# Interface mutations in a nanobody designed against cbb3-type cytochrome c oxidase subunit III

Target, from subunit III of a Rhodobacterales cbb3-type cytochrome c oxidase: MRYALALLLPSLLAAQGLAQDIDSSDPTLISFGEQVYADACRTCHGAEALGGNGPDIQGALPGDVKTAIRGTDQMPPVELSAGAPEAVAAYLMSLNPKVADIRLRLEAAKRN

Starting nanobody (VHH): QVQLVESGGGVVQPGRSLRLSCAASGFTISLANIGWYRQAPGKQRELVARIRSEDLKTNYADSVKGRFTISRDNSKNTMYLQMNSLKPEDTAVYYCAADVLILLSLYRKHWGQGTQVTVSS

Computed backbone of the complex, before any changes:
């Protein structure tokens, strides 16, 4: 009975859109993001996201990652599994929390 | 409009020095991550040196550490690369680049046109 309720709650929260905020301090999420980054992003964005052919993206937010992986004029589309963009963002935010904070403040200011 | 213009390249003998300049316009250089990249014939473009805007941390490729120095002059909106003890393997087109991270949601990278450095004996 206890396990059946727990299974329903996570599915409902994931459907709400307000669960888009991530725990960017969660070490498990960061570690998963680091692996996804190494596999899908590092070739262009360099070790520790310091830049290469693509820009330094340390401190990028989940929205920045989701937009970029659809493709831009400078970056081809990148296919990632569900949850992977959020994990990559957690990793990138962990690499430069100061930039991540500035970006969050700027995004909040746009909402009025 | 963002522009980056490199200068100071040329042909020099091994062991000599060159100083590259990168004049920036359309943005304030102190607000961007700035750096020098190079591309030798038949090779991928590689990072040579960079300065991060928020903490002024510098990074150098291992192959140039101790020989090359990146700097900037915010009053002239210009970045520099001092290249000492040049070797034939330093022969490449050198590009300056800027990442304007805070103001752009897509983290765009801007490149100069490049300046040729040739080190030949």
């Amino acid at each position: 009975m206890r396990y059946a309720l727990a299974l329903l709650l996570p599915s409902l929260l994931a459907a709400q859109g307000l669960a888009q905020d991530i725990d960017s301090s969660d070490p498990t999420l960061i570690s998963f993001g680091e692996q996804v980054y190494a596999d899908a992003c590092r070739t262009c964005h360099g070790a520790e996201a310091l830049g290469g052919n693509g820009p330094d993206i340390q401190g990028a937010l989940p929205g920045d990652v989701k937009t970029a992986i659809r493709g831009t004029d400078q970056m081809p589309p990148v296919e990632l599994s569900a949850g992977a963009p959020e994990a990559v963002a957690a990793y990138l935010m962990s690499l430069n929390p100061k930039v991540a904070d500035i970006r969050l403040r700027l995004e909040a200011a746009k909402r009025n | 409009q963002v522009q980056l213009v490199e200068s100071g390249g040329g042909v020099v003998q091994p062991g000599r020095s060159l100083r590259l300049s990168c004049a920036a316009s359309g943005f304030t250089i102190s607000l961007a991550n700035i750096g020098w990249y190079r591309q030798a014939p038949g090779k991928q473009r590689e990072l040579v040196a960079r300065i991060r805007s928020e903490d002024l941390k510098t990074n150098y490729a291992d192959s140039v550490k101790g020989r090359f120095t990146i700097s900037r002059d915010n009053s002239k909106n210009t970045m520099y690369l001092q290249m000492n003890s040049l070797k034939p393997e330093d022969t490449a087109v050198y590009y300056c680049a800027a990442d304007v991270l805070i103001l752009l949601s897509l983290y765009r990278k801007h490149w100069g046109q490049g300046t040729q450095v040739t080190v030949s004996s």

The site includes the target loop from L50 to Q58, the loop residues D73, Q74 and N96, and helical surfaces around D64 and V99. Numbering runs sequentially along each chain and follows no antibody scheme. However plausible, the structures and binding effects described here are computed, not measured.

Each trial mutates the parent, the best nanobody so far. Mutations carry forward only when the variant becomes the new parent.

## 1. D99I

Binder D99, in CDR3, rests against target P55 and hydrogen-bonds to the backbone of target D56. With isoleucine here, predicted affinity decreases. No reliable bound structure emerges, but isoleucine cannot make the side-chain hydrogen bond, which is a likely cause.

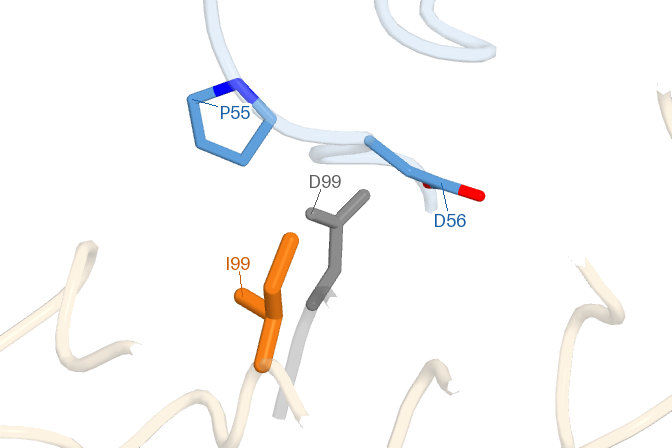
D99I beside target P55 and D56, with the old side chain in gray, the new one in orange and target residues in blue. The close-ups each come from a single predicted structure, whose polar contacts are dashed; the text goes by what most predictions agree on, which may be fewer bonds.

## 2. R50I

In CDR2, binder R50 lies against target L50, hydrogen-bonds to its backbone and forms a salt bridge with target D56. Isoleucine is predicted to impair binding. Its placement is uncertain, though a purely hydrocarbon side chain would presumably leave both polar partners unserved.

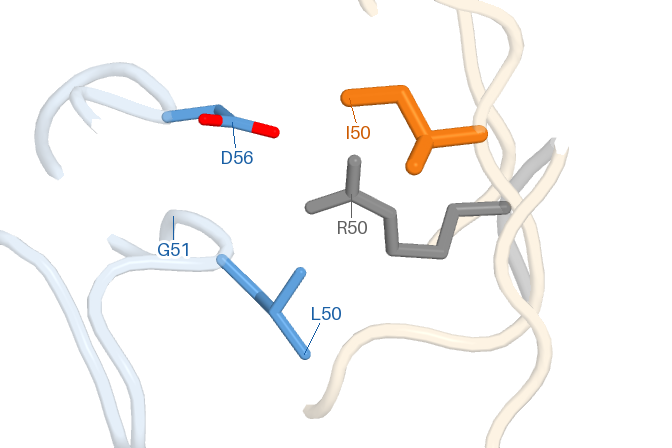
R50I with target L50, G51 and D56.

## 3. D99H

Histidine replaces the binder aspartate that meets target P55 and the D56 backbone. The variant comes out behind in the prediction, and its contacts cannot be assigned. Histidine can form hydrogen bonds, but its larger ring may not reproduce the geometry of a short carboxylate.

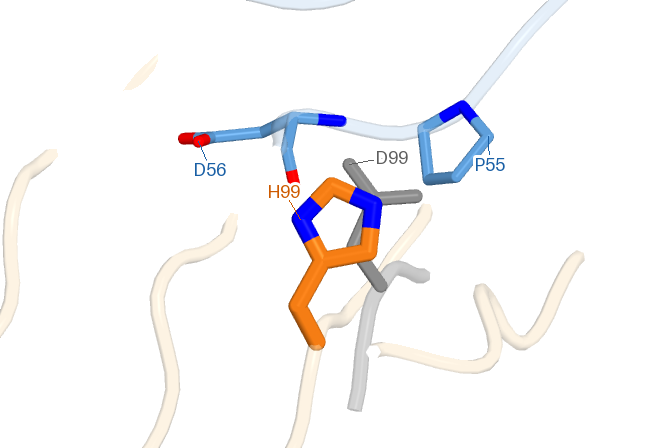
D99H with target P55 and D56.

## 4. R50V, R52L and E54T

Both binder arginines form salt bridges with target D56; R50 also engages target L50, and R52 hydrogen-bonds to target Q58. Binder E54 hydrogen-bonds to target N96 and touches V99. Predicted affinity falls, and the complex is not confidently modelled. Removing polar partners of D56 is a plausible cause, although the mutations' separate effects are unknown.

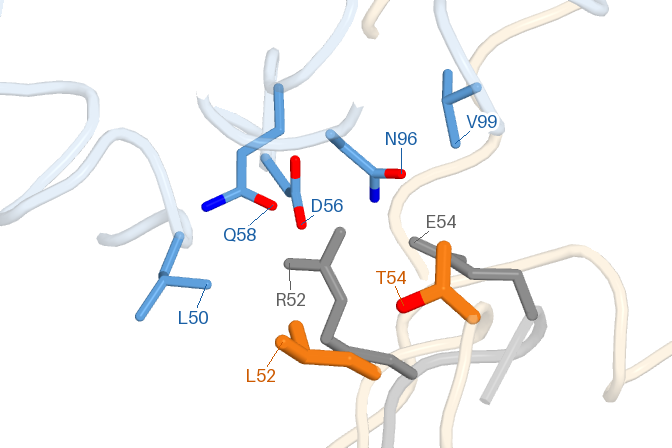
R52L and E54T with target L50, D56, Q58, N96 and V99.

## 5. R108K

Binder R108, in CDR3, forms a salt bridge with target D73 and leans on Q74. Predicted affinity is essentially unchanged, so the parent stays. Lysine preserves both interactions, and binder S105 gains packing against target R103. Either positive side chain appears to suit D73.

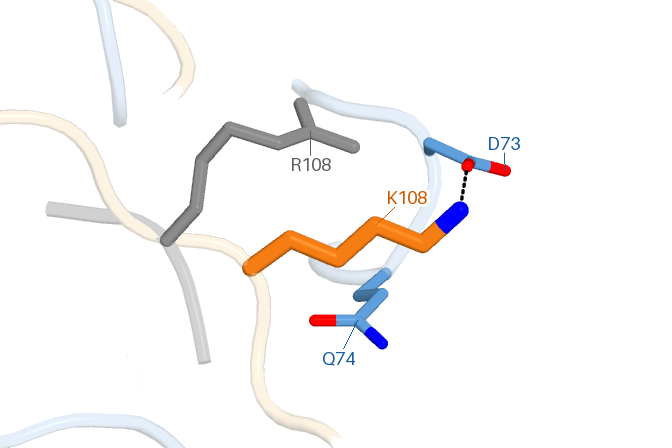
R108K with target D73 and Q74.

## 6. R52Y, S105G and R108N

Binder R52 engages target D56 and Q58, binder S105 grazes target D64 and R103, and binder R108 meets target D73 and Q74. The combination is predicted to impair binding. No dependable pose is available. Neither tyrosine nor asparagine can keep a salt bridge, but the loss cannot be assigned to one mutation.

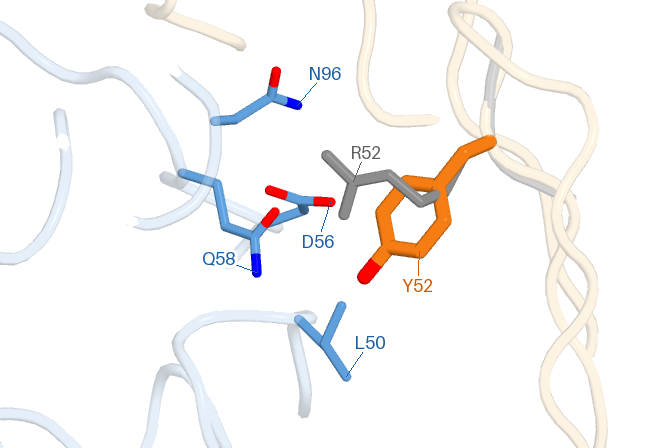
R52Y, laid onto the parent's pose, with target L50, D56, Q58 and N96.

## 7. S105G

Binder S105, in CDR3, makes only glancing contact with target D64 and R103. With glycine as the sole change, predicted affinity increases, and the variant becomes the parent. G105 is just as marginal at the interface, so the contacts do not explain the gain. Glycine may let the loop adopt a more comfortable backbone conformation, a benefit apparently outweighed in trial 6.

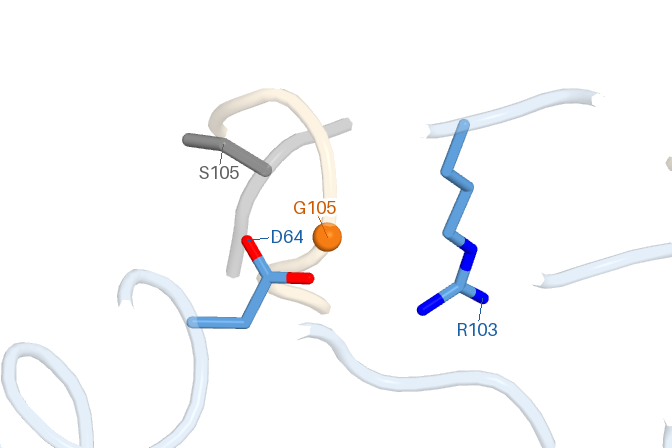
S105G with target D64 and R103.

## 8. R52L

Binder R52 supplies a salt bridge to target D56 and a hydrogen bond to Q58. Predicted affinity falls sharply with leucine, and no trustworthy pose results. Leucine offers neither interaction and probably puts a nonpolar group beside a carboxylate that needs hydrogen-bond donors.

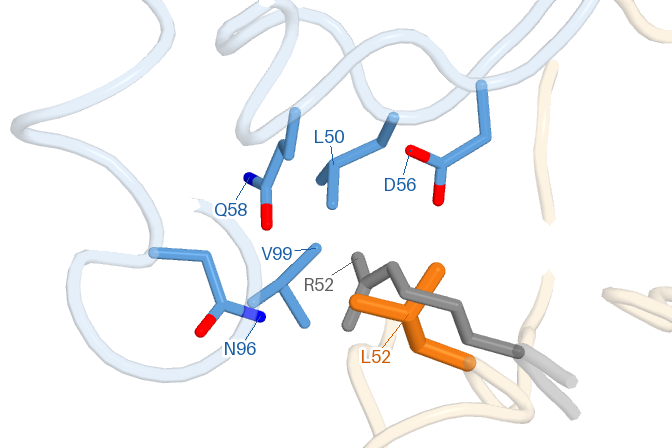
R52L with target L50, D56, Q58, N96 and V99.

## 9. D55L, D99N and L106K

Binder D55 hydrogen-bonds to target N96 and touches V99, binder D99 meets target P55 and the D56 backbone, and binder L106 covers target T67 and A68. This variant comes out far behind in the prediction, with its contacts unresolved. It removes two carboxylates and puts a charge at a packing position, any of which could contribute.

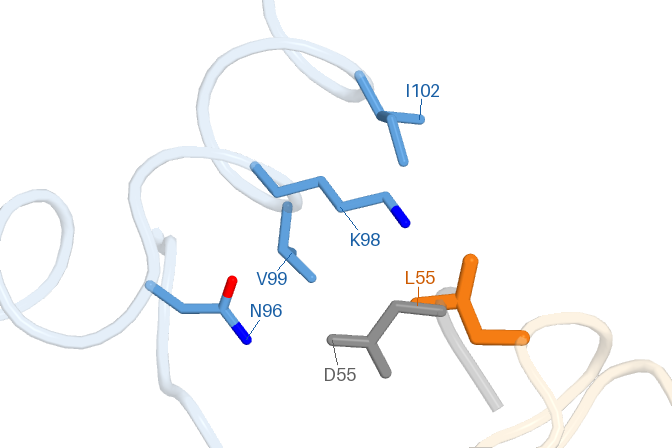
D55L, superposed on the parent's pose, with target N96, K98, V99 and I102.

## 10. E54L

In the current parent, binder E54 lies against target V99 and forms a salt bridge with target R103. Predicted affinity rises greatly with leucine, making this the new parent. L54 gives up the salt bridge, keeps the V99 contact and also reaches target I102. Covering this hydrophobic patch of helix is probably worth more than an ion pair that must compete with water.

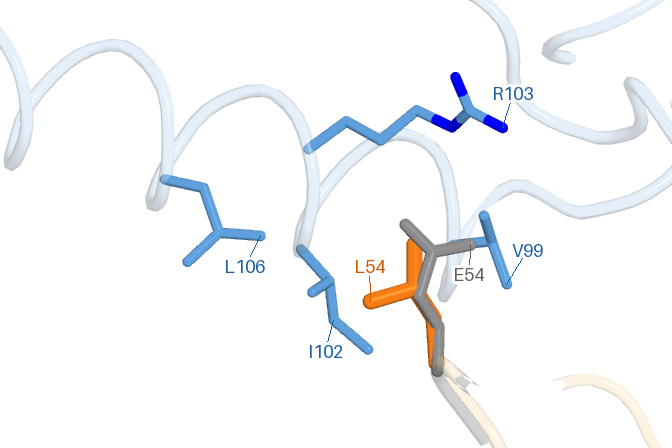
E54L with target V99, I102, R103 and L106.

## 11. N33H, R52N and L104R

Binder N33, in CDR1, scarcely reaches target D56. Binder R52 lies along target D56 and Q58, with a salt bridge to the first and a hydrogen bond to the second. Binder L104 sits against target L106, E107 and K110. Together the mutations are predicted to improve binding, and all three pass into the parent.

H33 now packs against target D56 and N52 hydrogen-bonds to it, while R104 only brushes target D64 and E107. Binder Y37 and L47 gain packing with target G51 and L50, respectively, and binder R50 gains a hydrogen bond to target Q58. A closer fit around the target loop may explain the gain, though no single mutation can be credited. Position 52 evidently tolerates a neutral donor in this setting.

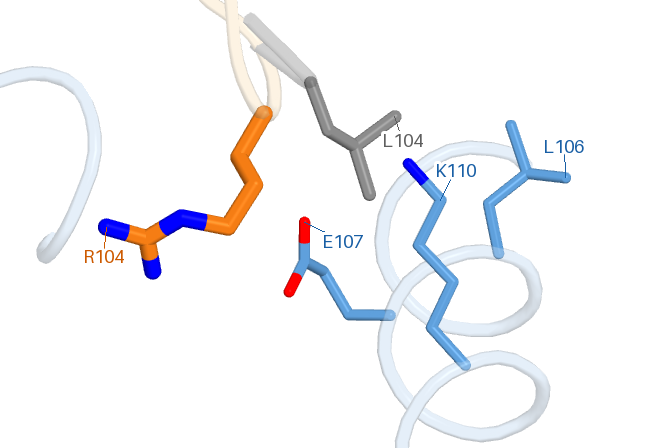
L104R with target L106, E107 and K110.

## 12. N52F, D99N and K109A

Binder N52 hydrogen-bonds to target D56, and binder D99 to that residue's backbone. Binder K109 hydrogen-bonds to the backbone of target G52 and G54 and, through its own backbone, to target Q74. Predicted affinity decreases steeply, leaving no reliable model of the complex. Each mutation removes or alters a polar group facing the same target loop, so the damage may be shared.

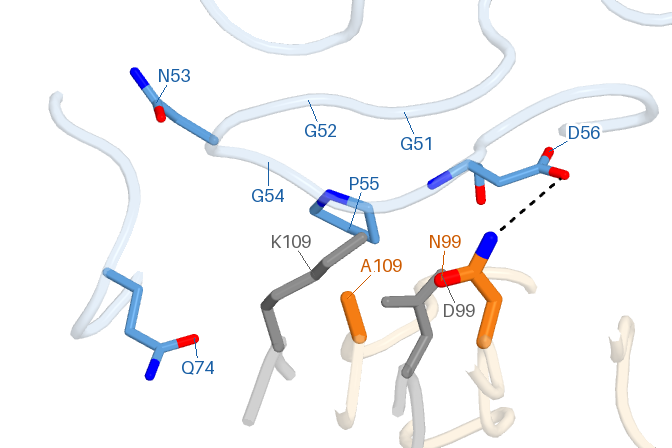
K109A and D99N with target G51 through D56 and Q74.

## 13. L101E, R104P and R108K

Binder L101 has no consistent target contact, binder R104 skims target D64 and E107, and binder R108 engages target D73 and Q74. The variant draws level in the prediction and is not kept. E101 likewise finds no steady partner, P104 touches target K110, and K108 retains the arginine's interactions; binder L54 also reaches target R103. Two peripheral changes and a conservative one plausibly matter little, although opposing effects could cancel.

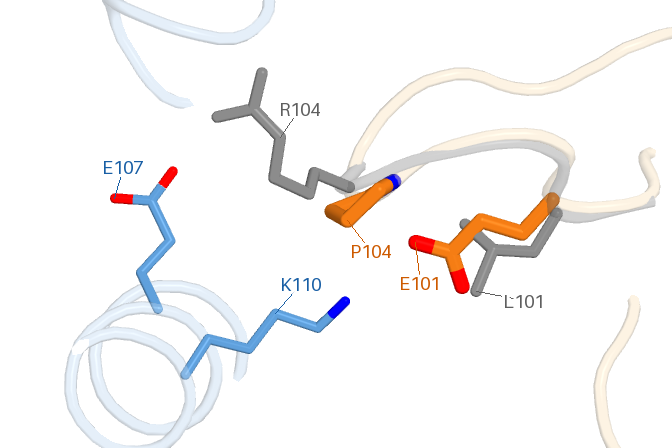
R104P and L101E with target E107 and K110.

## 14. L54T, L106Y and R108Q

Binder L54 covers target V99 and I102, binder L106 rests on target T67 and A68, and binder R108 pairs with target D73 while touching Q74. The set is predicted to impair binding severely.

T54 keeps V99 but loses I102, Y106 shifts to target T72, and Q108 retains Q74 without the salt bridge. The parent's hydrogen bond from the backbone of binder G105 to target R103 also disappears. Reduced hydrophobic coverage and lost polar interactions probably both contribute.

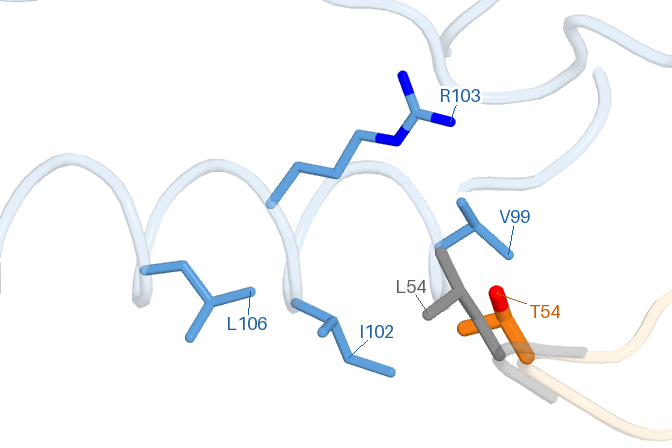
L54T with target V99, I102, R103 and L106.

## 15. R104K

Binder R104 makes only slight contact with target D64 and E107. With lysine, predicted affinity holds about steady, and the parent is retained. K104 packs against E107 and forms a salt bridge with it. An ion pair at the interface edge may barely repay the cost of shedding water and ordering a flexible side chain.

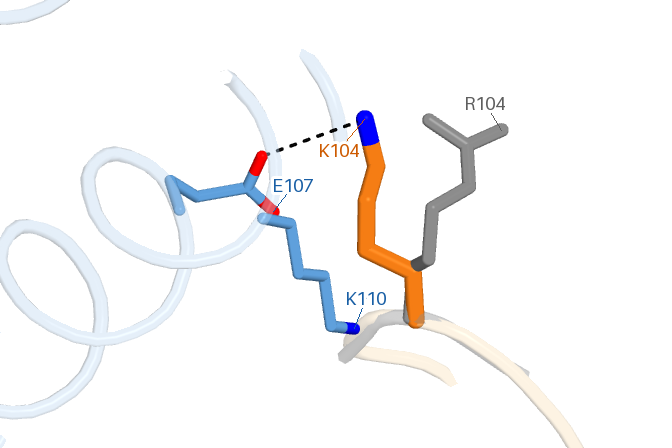
R104K with target E107 and K110.

## 16. R50F

Binder R50 now lies on target L50, forms a salt bridge with D56 and hydrogen-bonds to Q58. Phenylalanine comes out far behind in the prediction. Its ring presses against D56 but cannot hydrogen-bond to it. Binder Y37 also loses its packing with target G51, and binder K109 its hydrogen bond to target G54, suggesting that the mismatch disturbs the fit along the loop.

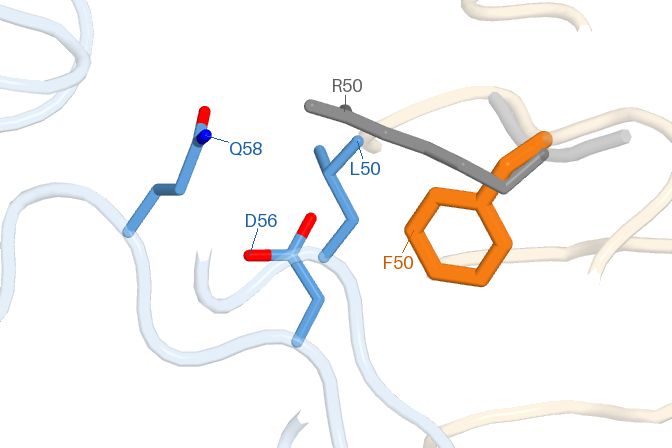
R50F with target L50, D56 and Q58.

## 17. D99H

The mutation from trial 3 recurs in the current parent, where binder D99 still contacts target P55 and the D56 backbone. Predicted affinity decreases greatly, and the variant cannot be placed with confidence. The changes made elsewhere do not rescue histidine, which supports a local need for aspartate's size or charge.

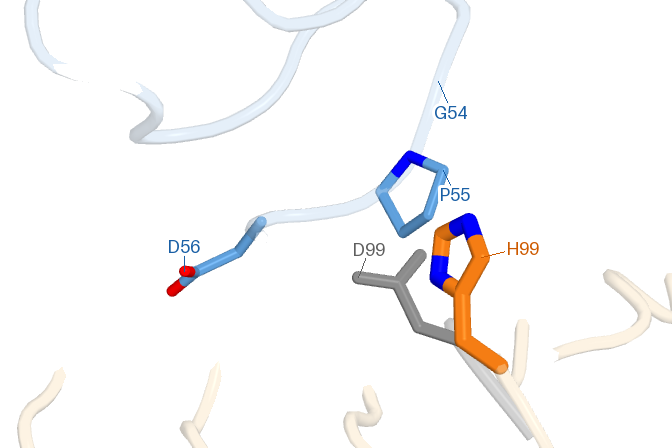
D99H with target G54, P55 and D56.

## 18. L54M, D99K and G105N

Binder L54 touches target V99 and I102, binder D99 meets target P55 and D56, and the backbone of binder G105 hydrogen-bonds to target R103. Predicted affinity falls by a wide margin, and the new contacts are uncertain. Earlier results make the charge reversal at position 99 a likely contributor, but the other two mutations are not tested separately.

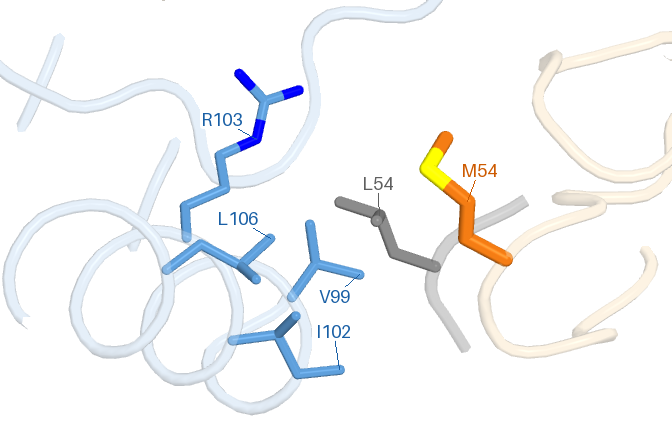
L54M, overlaid on the parent's pose, with target V99, I102, R103 and L106.

## 19. R50Q

Glutamine replaces the binder arginine that contacts target L50, D56 and Q58. Predicted affinity is about the same, and the parent stands. Q50 lies against L50 and hydrogen-bonds both to its backbone and to D56. Set beside isoleucine and phenylalanine, this suggests that reach and hydrogen bonding matter more here than positive charge.

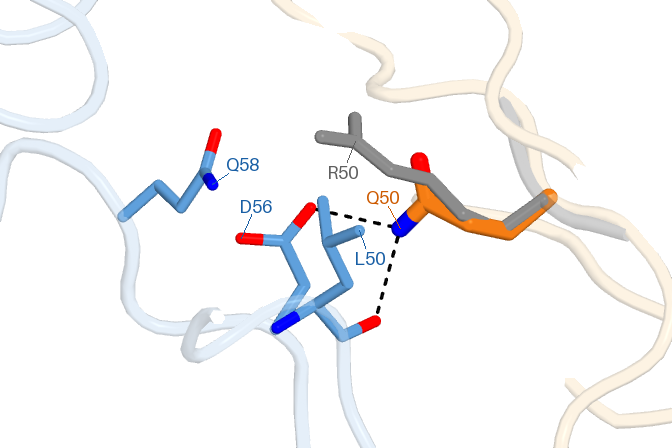
R50Q with target L50, D56 and Q58.

## The best design and what the target favors

The best design overall is the variant from trial 11: QVQLVESGGGVVQPGRSLRLSCAASGFTISLAHIGWYRQAPGKQRELVARINSLDLKTNYADSVKGRFTISRDNSKNTMYLQMNSLKPEDTAVYYCAADVLILRGLYRKHWGQGTQVTVSS

It carries N33H, R52N, E54L, L104R and S105G. Its predicted affinity is far higher than that of the starting nanobody, and its interface is modelled with confidence.

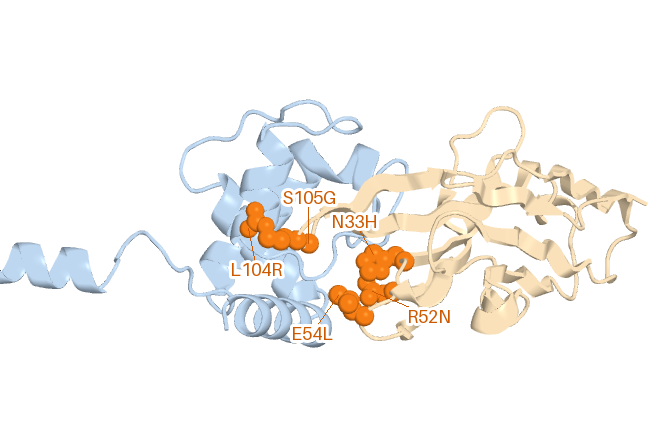
The whole final complex, with the target in pale blue, the binder in pale orange and side chains that differ from the start as orange spheres.

The predictions favor polar partners for the target loop around D56. On the binder, this means aspartate at 99, a long hydrogen-bond donor such as arginine or glutamine at 50, and a donor at 52, where the best design uses asparagine alongside H33. Binder K109 hydrogen-bonds to the same loop's backbone, and framework residues Y37, L47 and W111 pack along it, although their individual contributions are untested.

Away from that loop, the predictions favor leucine at binder position 54, against target V99 and I102, and glycine at 105. Arginine or lysine at binder position 108 suits target D73. Keeping binder D55 near target N96 and binder L106 on target T67 and A68 is supported only by combined mutations. Binder position 104 appears permissive, and 101 may be too.

The changes to avoid, by these predictions, are hydrophobic residues at binder positions 50 or 52 and replacement of D99. Salt bridges alone are a poor guide: the modelled target favors hydrogen-bonding groups at its D56 loop and nonpolar coverage of V99 and I102.